# Side-chain replacements in a minibinder against molybdopterin synthase

The target is the molybdopterin synthase catalytic subunit of Halorhodospira halochloris.

Target sequence: MSNIQAFTTTEPIQVDRAVSFVTSSSYGATNLFTGTVRNSHNNRQVEGITYDGHRVLADKTLQSIAAEAHDKWPEISIYLSHFIGRLGVGEISVIIAIGSPHREPSFAACRFIIEQLKMRAPIWKQEHYVDGSSDWLPGHSLNK

Starting binder sequence: SMTLEEIFQDRRLAERLLRLLRQGREEEVLRILRREASGESEAEIRSFFEFLKKRARNPDFKRI

The predicted pose of the binder on its target:
């Protein structure tokens, strides 16, 4: 039985699947991190974000990060997934679930994974802003 | 030799490759990838190259 699931997905991230994967009668801690789409960025109103990436390389990268965490904390289970595609505000872009016998490895591993993901994952995002400027005149750009 | 993962994580190199692509210097980028990632298959190198071209064409995408 594998203690690691790490992958990119085009399907909505399901928190219950992540928690179920890392739940065990031998564990006394579950740590859960979700990244969600916020309604603002750099003082602009966001309506959504598109995530894109090199799927094969992103899967390998997520798998490598999870394997490194498991090497550092051998008793944990890890569910790591990043969404690829278009998301609206409040939707989940990334989930990290850690199951552990005791709480301290779950915090340490979760921190390690999110930090490594931000540095290494070949995933990009494009914010989609609420466009009020299209109401000004037909054919005009948003830069006014 | 570097893996494609290592090339992507080298921010200076990755940004240089994107700049060259924006300048239309595709053959130079392929030459660099083949040299630096000589242990990767040609199929993997070309797949990564096409991805970089996609990123170069759309500057509104930013790293997560």
């Amino acid at each position: 039985m594998s203690n690691i699931q790490a992958f990119t997905t085009t399907e909505p991230i399901q928190v219950d699947r992540a928690v179920s994967f890392v739940t065990s009668s031998s564990y006394g801690a579950t740590n859960l991190f979700t990244g969600t789409v916020r309604n603002s960025h750099n003082n602009r109103q966001v309506e959504g974000i598109t995530y894109d990436g090199h799927r094969v390389l992103a899967d390998k990268t997520l798998q490598s990060i999870a394997a490194e965490a498991h090497d550092k904390w051998p008793e944990i289970s890890i569910y790591l997934s990043h969404f690829i595609g278009r998301l609206g505000v409040g939707e989940i872009s990334v989930i990290i679930a850690i199951g552990s016998p005791h709480r301290e490895p779950s915090f340490a591993a979760c921190r390690f994974i999110i930090e490594q993901l931000k540095m290494r994952a070949p995933i990009w995002k494009q914010e989609h802003y609420v466009d009020g400027s299209s109401d000004w005149l037909p054919g005009h750009s948003l830069n006014k | 030799s570097m893996t494609l993962e290592e090339i992507f994580q080298d921010r200076r190199l990755a940004e240089r490759l994107l700049r060259l692509l924006r300048q239309g210097r595709e053959e130079e980028v392929l030459r660099i990838l083949r040299r630096e990632a000589s242990g990767e298959s040609e199929a993997e190198i070309r797949s990564f190259f096409e991805f970089l071209k996609k990123r170069a064409r759309n500057p509104d995408f930013k790293r997560i």

Every structure and binding outcome described here is a computed prediction, not a measurement.

(1) With E40K installed, the binder is predicted to be inferior to the starting design, which serves as the first reference. Binder Glu40 lies in a loop without lasting contact with the target, yet reversing its charge leaves no reliably modelled complex. The contacts do not explain this.

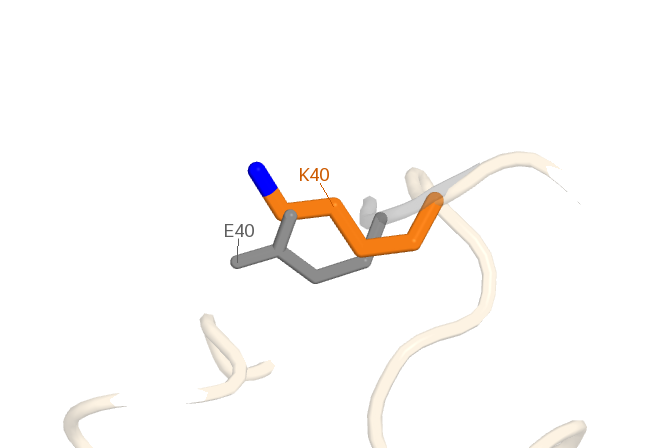
E40K, with the old side chain gray and the new one orange; target residues, blue in close-ups, are too distant to appear here. The close-ups each come from a single predicted structure, whose polar contacts are dashed; the text counts only contacts that most of the models share.

(2) Computationally, the binder carrying E5D+R55Y binds less favorably than the reference. Glu5, in binder helix 1, rests against target Thr61 and forms a salt bridge with target Arg120. Arg55, in binder helix 4, pairs with target Asp52 and lies against target Trp124. The new design cannot be placed with confidence; both ion pairs may suffer, but the replacements cannot be judged separately.

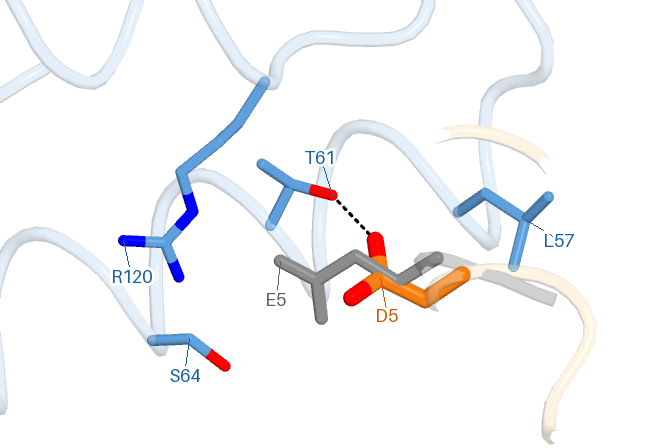
E5D beside target Leu57, Thr61, Ser64 and Arg120.

(3) Predicted binding after E5Y deteriorates. A neutral aromatic ring cannot reproduce the salt bridge from binder Glu5 to target Arg120, and it is bulkier and stiffer. Because the bound arrangement is uncertain, the effects of charge and shape remain unresolved.

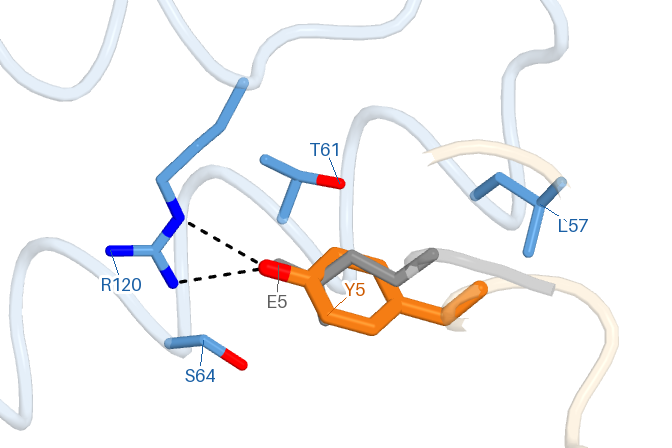
E5Y beside target Leu57, Thr61, Ser64 and Arg120.

(4) F51S is expected to make the binder inferior to the reference. Phe51, in binder helix 4, covers target Gly53, His54 and Trp124, whereas the serine design has no dependable binding mode. A small hydroxyl side chain probably cannot replace the ring's broad nonpolar surface.

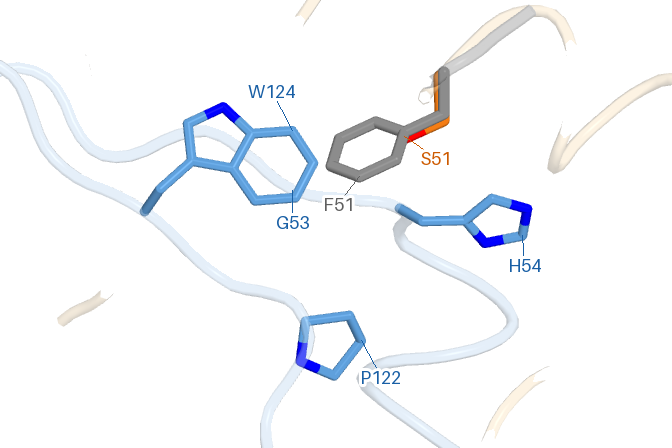
F51S with target Gly53, His54, Pro122 and Trp124.

(5) With E5K+F8M installed, the binder is predicted to be about equivalent, and the reference is unchanged. Binder Lys5 gives up the Arg120 salt bridge but lies along target Lys60 and Thr61 and hydrogen-bonds to target Ser64. In the same helix, Met8 keeps the phenylalanine's contacts with target Pro122 and Trp124 while losing those with Arg120 and Ala121. Binder Arg11 and Arg63 gain hydrogen bonds to the target backbone, so gains and losses may cancel.

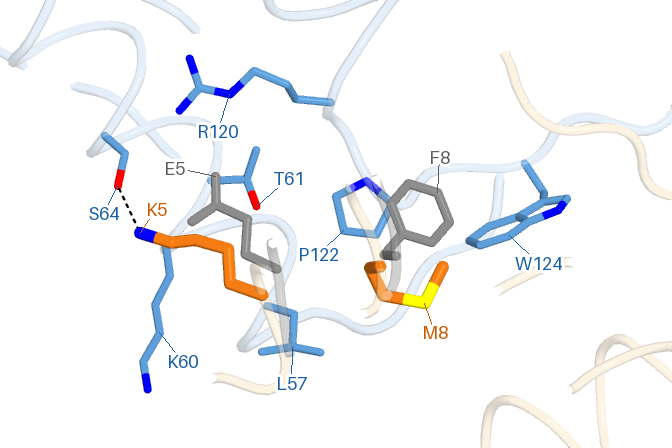
E5K+F8M with target Lys60, Thr61, Ser64, Arg120, Pro122 and Trp124.

(6) Computationally, the design carrying E5D+E44D compares unfavorably with the reference. Binder Glu5 pairs with target Arg120, and Glu44, in binder helix 4, with target Lys60. Aspartate preserves each charge but shortens each side chain by one carbon, and no convincing complex emerges. Reach may therefore matter at one or both positions.

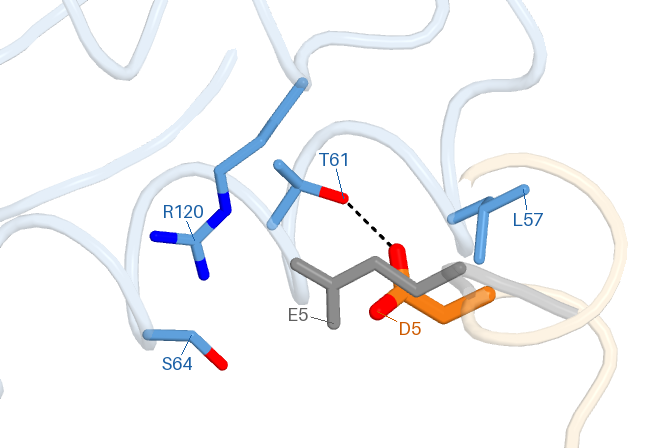
E5D among target Leu57, Thr61, Ser64 and Arg120.

(7) Modelled binding after F49V+K54R improves, and this design becomes the reference. Both positions lie in binder helix 4, where neither Phe49 nor Val49 steadily touches the target. Arg54 retains the lysine's salt bridge with target Asp52 and also presses against that residue, plausibly because a flat guanidinium group suits a carboxylate. Binder Phe51 now reaches target Pro122, and binder Asn58 hydrogen-bonds to target Gln126. The gain cannot be assigned to either replacement alone.

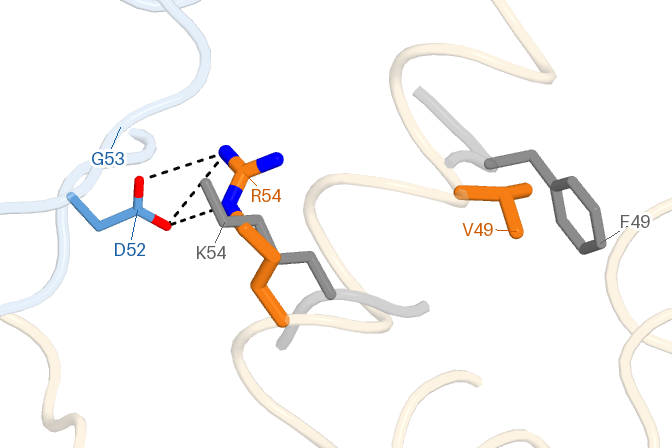
F49V+K54R with target Asp52 and Gly53.

(8) On this new background, E5Y is expected to make the binder inferior to the reference. The tyrosine lies against target Leu57, Lys60 and Thr61, but offers target Arg120 a hydrogen bond in place of a salt bridge. Binder Leu4 and Gln9 lose their contacts with target Leu57 and Arg120, respectively, suggesting that the ring fits at the expense of its helix 1 neighbours.

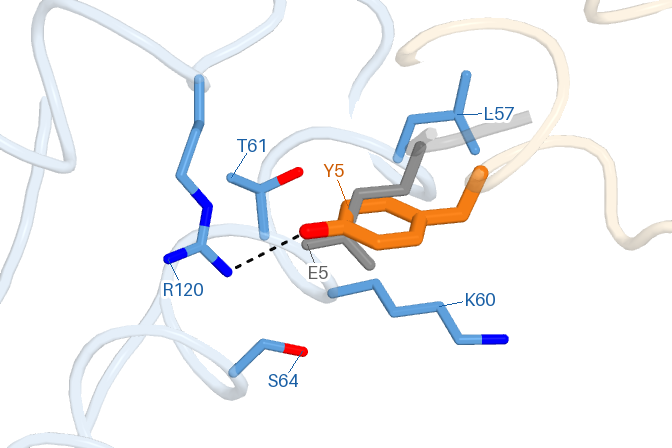
E5Y with target Leu57, Lys60, Thr61, Ser64 and Arg120.

(9) With F61E installed, the design is predicted to be an inferior binder. Phe61, in the binder's C-terminal loop, spans target Thr50, Asp52, Trp124, Lys125 and Gln126. Glutamate keeps only the packing against Trp124 and brings a negative charge close to Asp52. Lost surface and repulsion probably outweigh the polar contacts gained elsewhere.

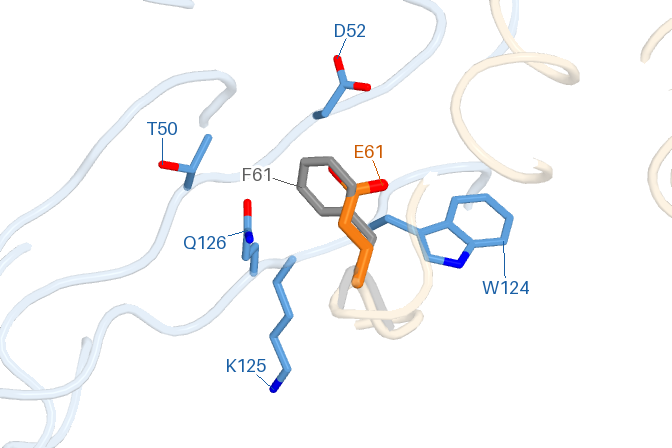
F61E with target Thr50, Asp52, Trp124, Lys125 and Gln126.

(10) Computationally, the binder carrying L4F binds less well than the reference. In binder helix 1, phenylalanine meets target Leu57 just as leucine does. The added bulk finds no new partner and may disturb the fit: binder Glu5, Phe51 and Arg54 lose packing against target Thr61, Pro122 and Asp52, respectively.

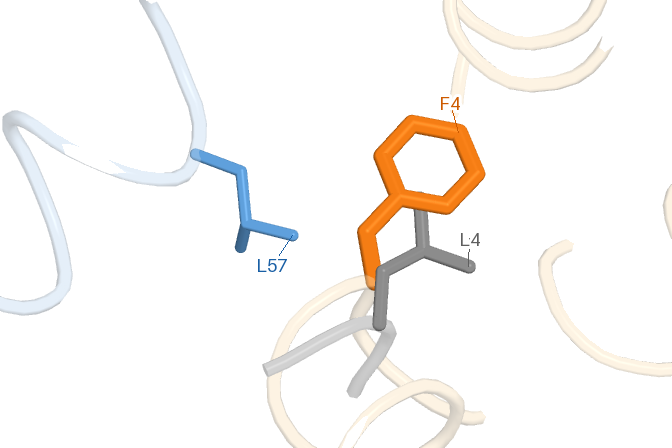
L4F next to target Leu57.

(11) Predicted binding after F61T deteriorates. Of the surface covered by binder Phe61, threonine reaches only target Trp124, and a new hydrogen bond from binder Lys62 to target His41 apparently does not compensate. Since threonine is uncharged, losing the ring seems costly even without the repulsion that glutamate introduces.

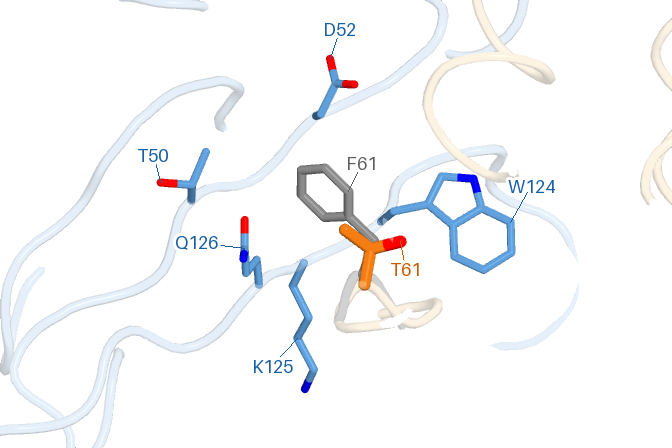
F61T with target Thr50, Asp52, Trp124, Lys125 and Gln126.

(12) A14M is expected to make the binder superior to the reference, and it is carried forward with F49V+K54R. Ala14, in binder helix 2, has no persistent target contact, whereas methionine extends to target Trp124. Its flexible thioether side chain suits an aromatic surface, which may account for the gain. Meanwhile, binder Glu5 exchanges its salt bridge with target Arg120 for a hydrogen bond to target Thr61, so that ion pair appears dispensable.

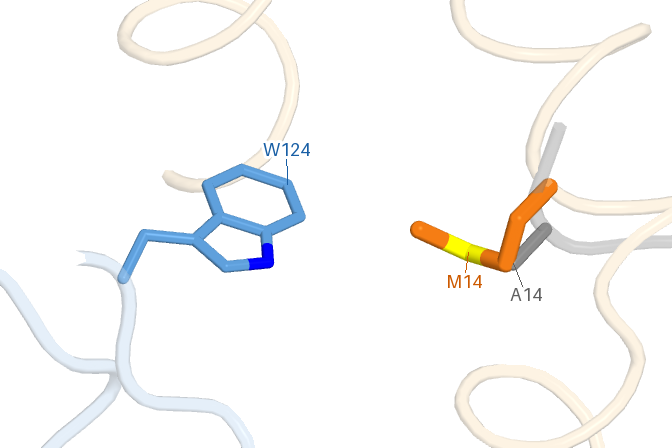
A14M next to target Trp124.

(13) With L4F+F51N installed, the binder is predicted to be far inferior. Binder Phe4 again touches target Leu57. Binder Asn51 hydrogen-bonds to the backbone of target Gly53 and stays against target His54 and Trp124, but lacks the ring's packing against Gly53 and Pro122. The result is consistent with a need for nonpolar bulk at position 51, although L4F, unfavorable alone in design 10, may contribute.

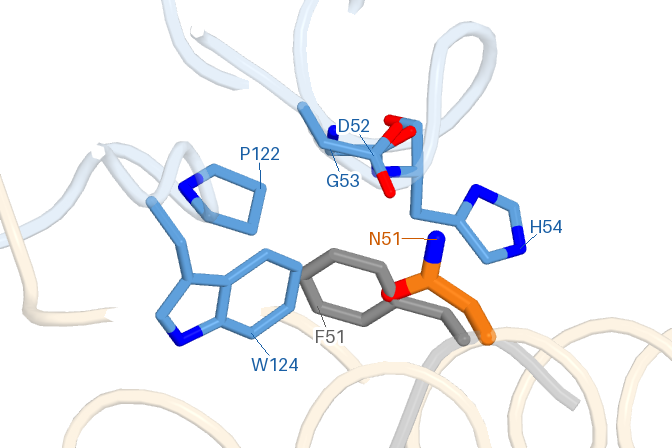
F51N with target Asp52, Gly53, His54, Pro122 and Trp124.

(14) Computationally, the design carrying R55M compares unfavorably with the reference. Methionine preserves the arginine's contact with target Trp124, but binder Met14 loses that ring and binder Ile64 parts from target Leu117. These indirect losses may be responsible, as may the removal of a positive charge near target Trp124 and Asp52.

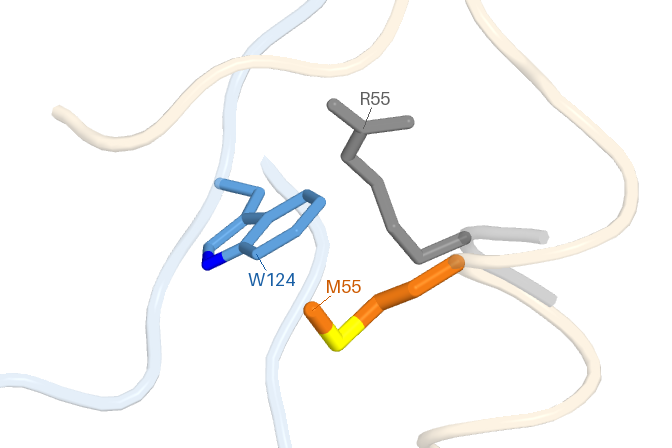
R55M next to target Trp124.

(15) Modelled binding after F61Y improves greatly, and the replacement joins the reference. Binder Tyr61 retains ring contacts with target Asp52, Trp124 and Gln126 and adds a hydrogen bond to Asp52, while binder Glu5 gains one to target Ser64. The ring no longer touches target Thr50 or Lys125, and binder Met14 and Ile64 leave target Trp124. The likely advantage is a hydroxyl donor presented to the carboxylate without sacrificing the aromatic ring.

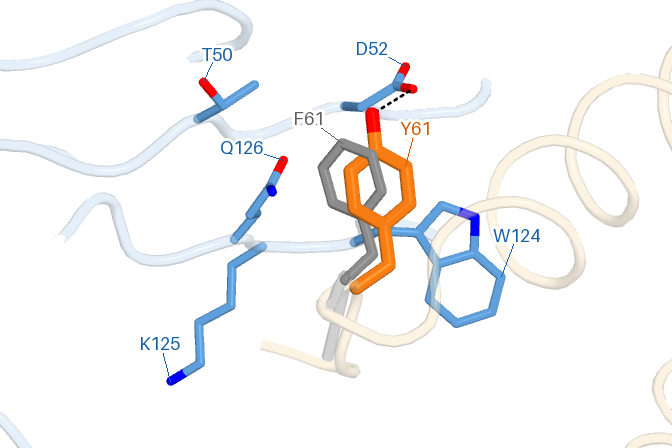
F61Y with target Thr50, Asp52, Trp124, Lys125 and Gln126.

(16) Q9M is expected to leave the binder roughly on par with the reference, and it is not retained. At this position in binder helix 1, glutamine and methionine both lie against target Arg120, suggesting that similar length matters more than polarity. Binder Glu5 loses its hydrogen bond to target Ser64 at little apparent cost.

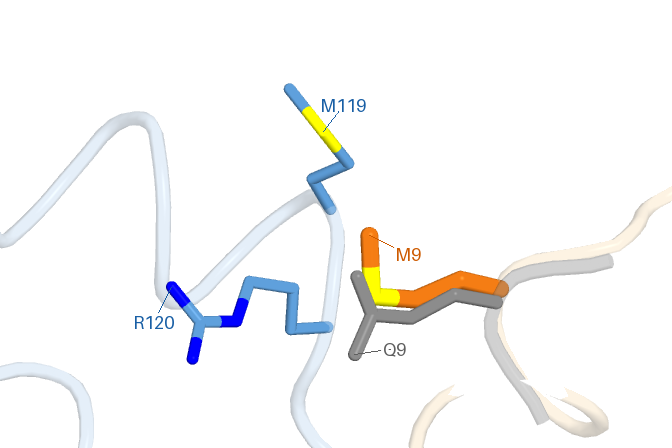
Q9M with target Met119 and Arg120.

(17) With E44W installed, the design is predicted to be a far inferior binder. Binder Glu44 has no stable target partner in the current reference, while tryptophan meets target His54, Val56 and Leu57. Packing also increases elsewhere, but the hydrogen bonds from binder Tyr61 to target Asp52 and from binder Glu5 to target Ser64 disappear. The large indole may shift the binder enough to spoil these directional interactions.

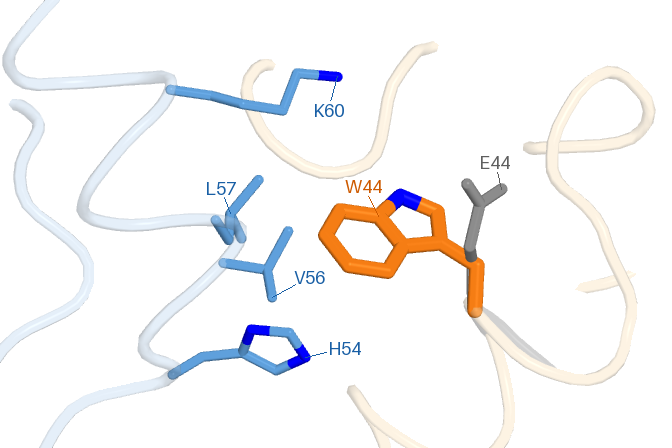
E44W with target His54, Val56, Leu57 and Lys60.

The best design overall is design 15, which carries A14M+F49V+K54R+F61Y. Its interface is modelled with confidence, and it is predicted to bind far better than the starting design.

Final binder sequence: SMTLEEIFQDRRLMERLLRLLRQGREEEVLRILRREASGESEAEIRSFVEFLKRRARNPDYKRI

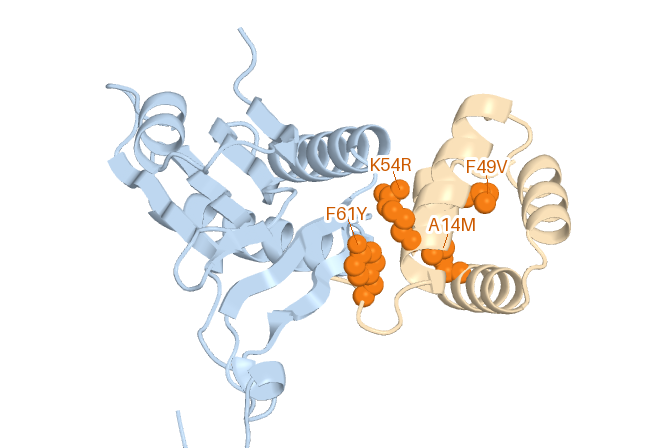
The final complex, with the target pale blue, the binder pale orange and the side chains that differ from the start as orange spheres.

The predictions favor a binder that surrounds target Trp124 and supplies polar partners to target Asp52. On the binder, this means phenylalanine at 51, tyrosine at 61 and arginine at 55, with arginine at 54 supported only in combination with Val49. Methionine at 14 is favorable when introduced, although its Trp124 contact does not persist. Binder Lys62 and Ile64, never varied, pair through their backbones with target Lys125 and Ile123.

In binder helix 1, the predictions favor leucine over phenylalanine against target Leu57, and a long, flexible polar side chain at position 5 near target Thr61 and Ser64. Binder Phe8 covers target Pro122 and Trp124, with methionine tolerated there alongside E5K, and position 9 accepts glutamine or methionine. The predictions disfavor small polar residues at binder positions 51 and 61, negative charge beside target Asp52, lysine at binder position 40, and bulky rings at binder positions 4, 5 and 44, even where those rings add contacts.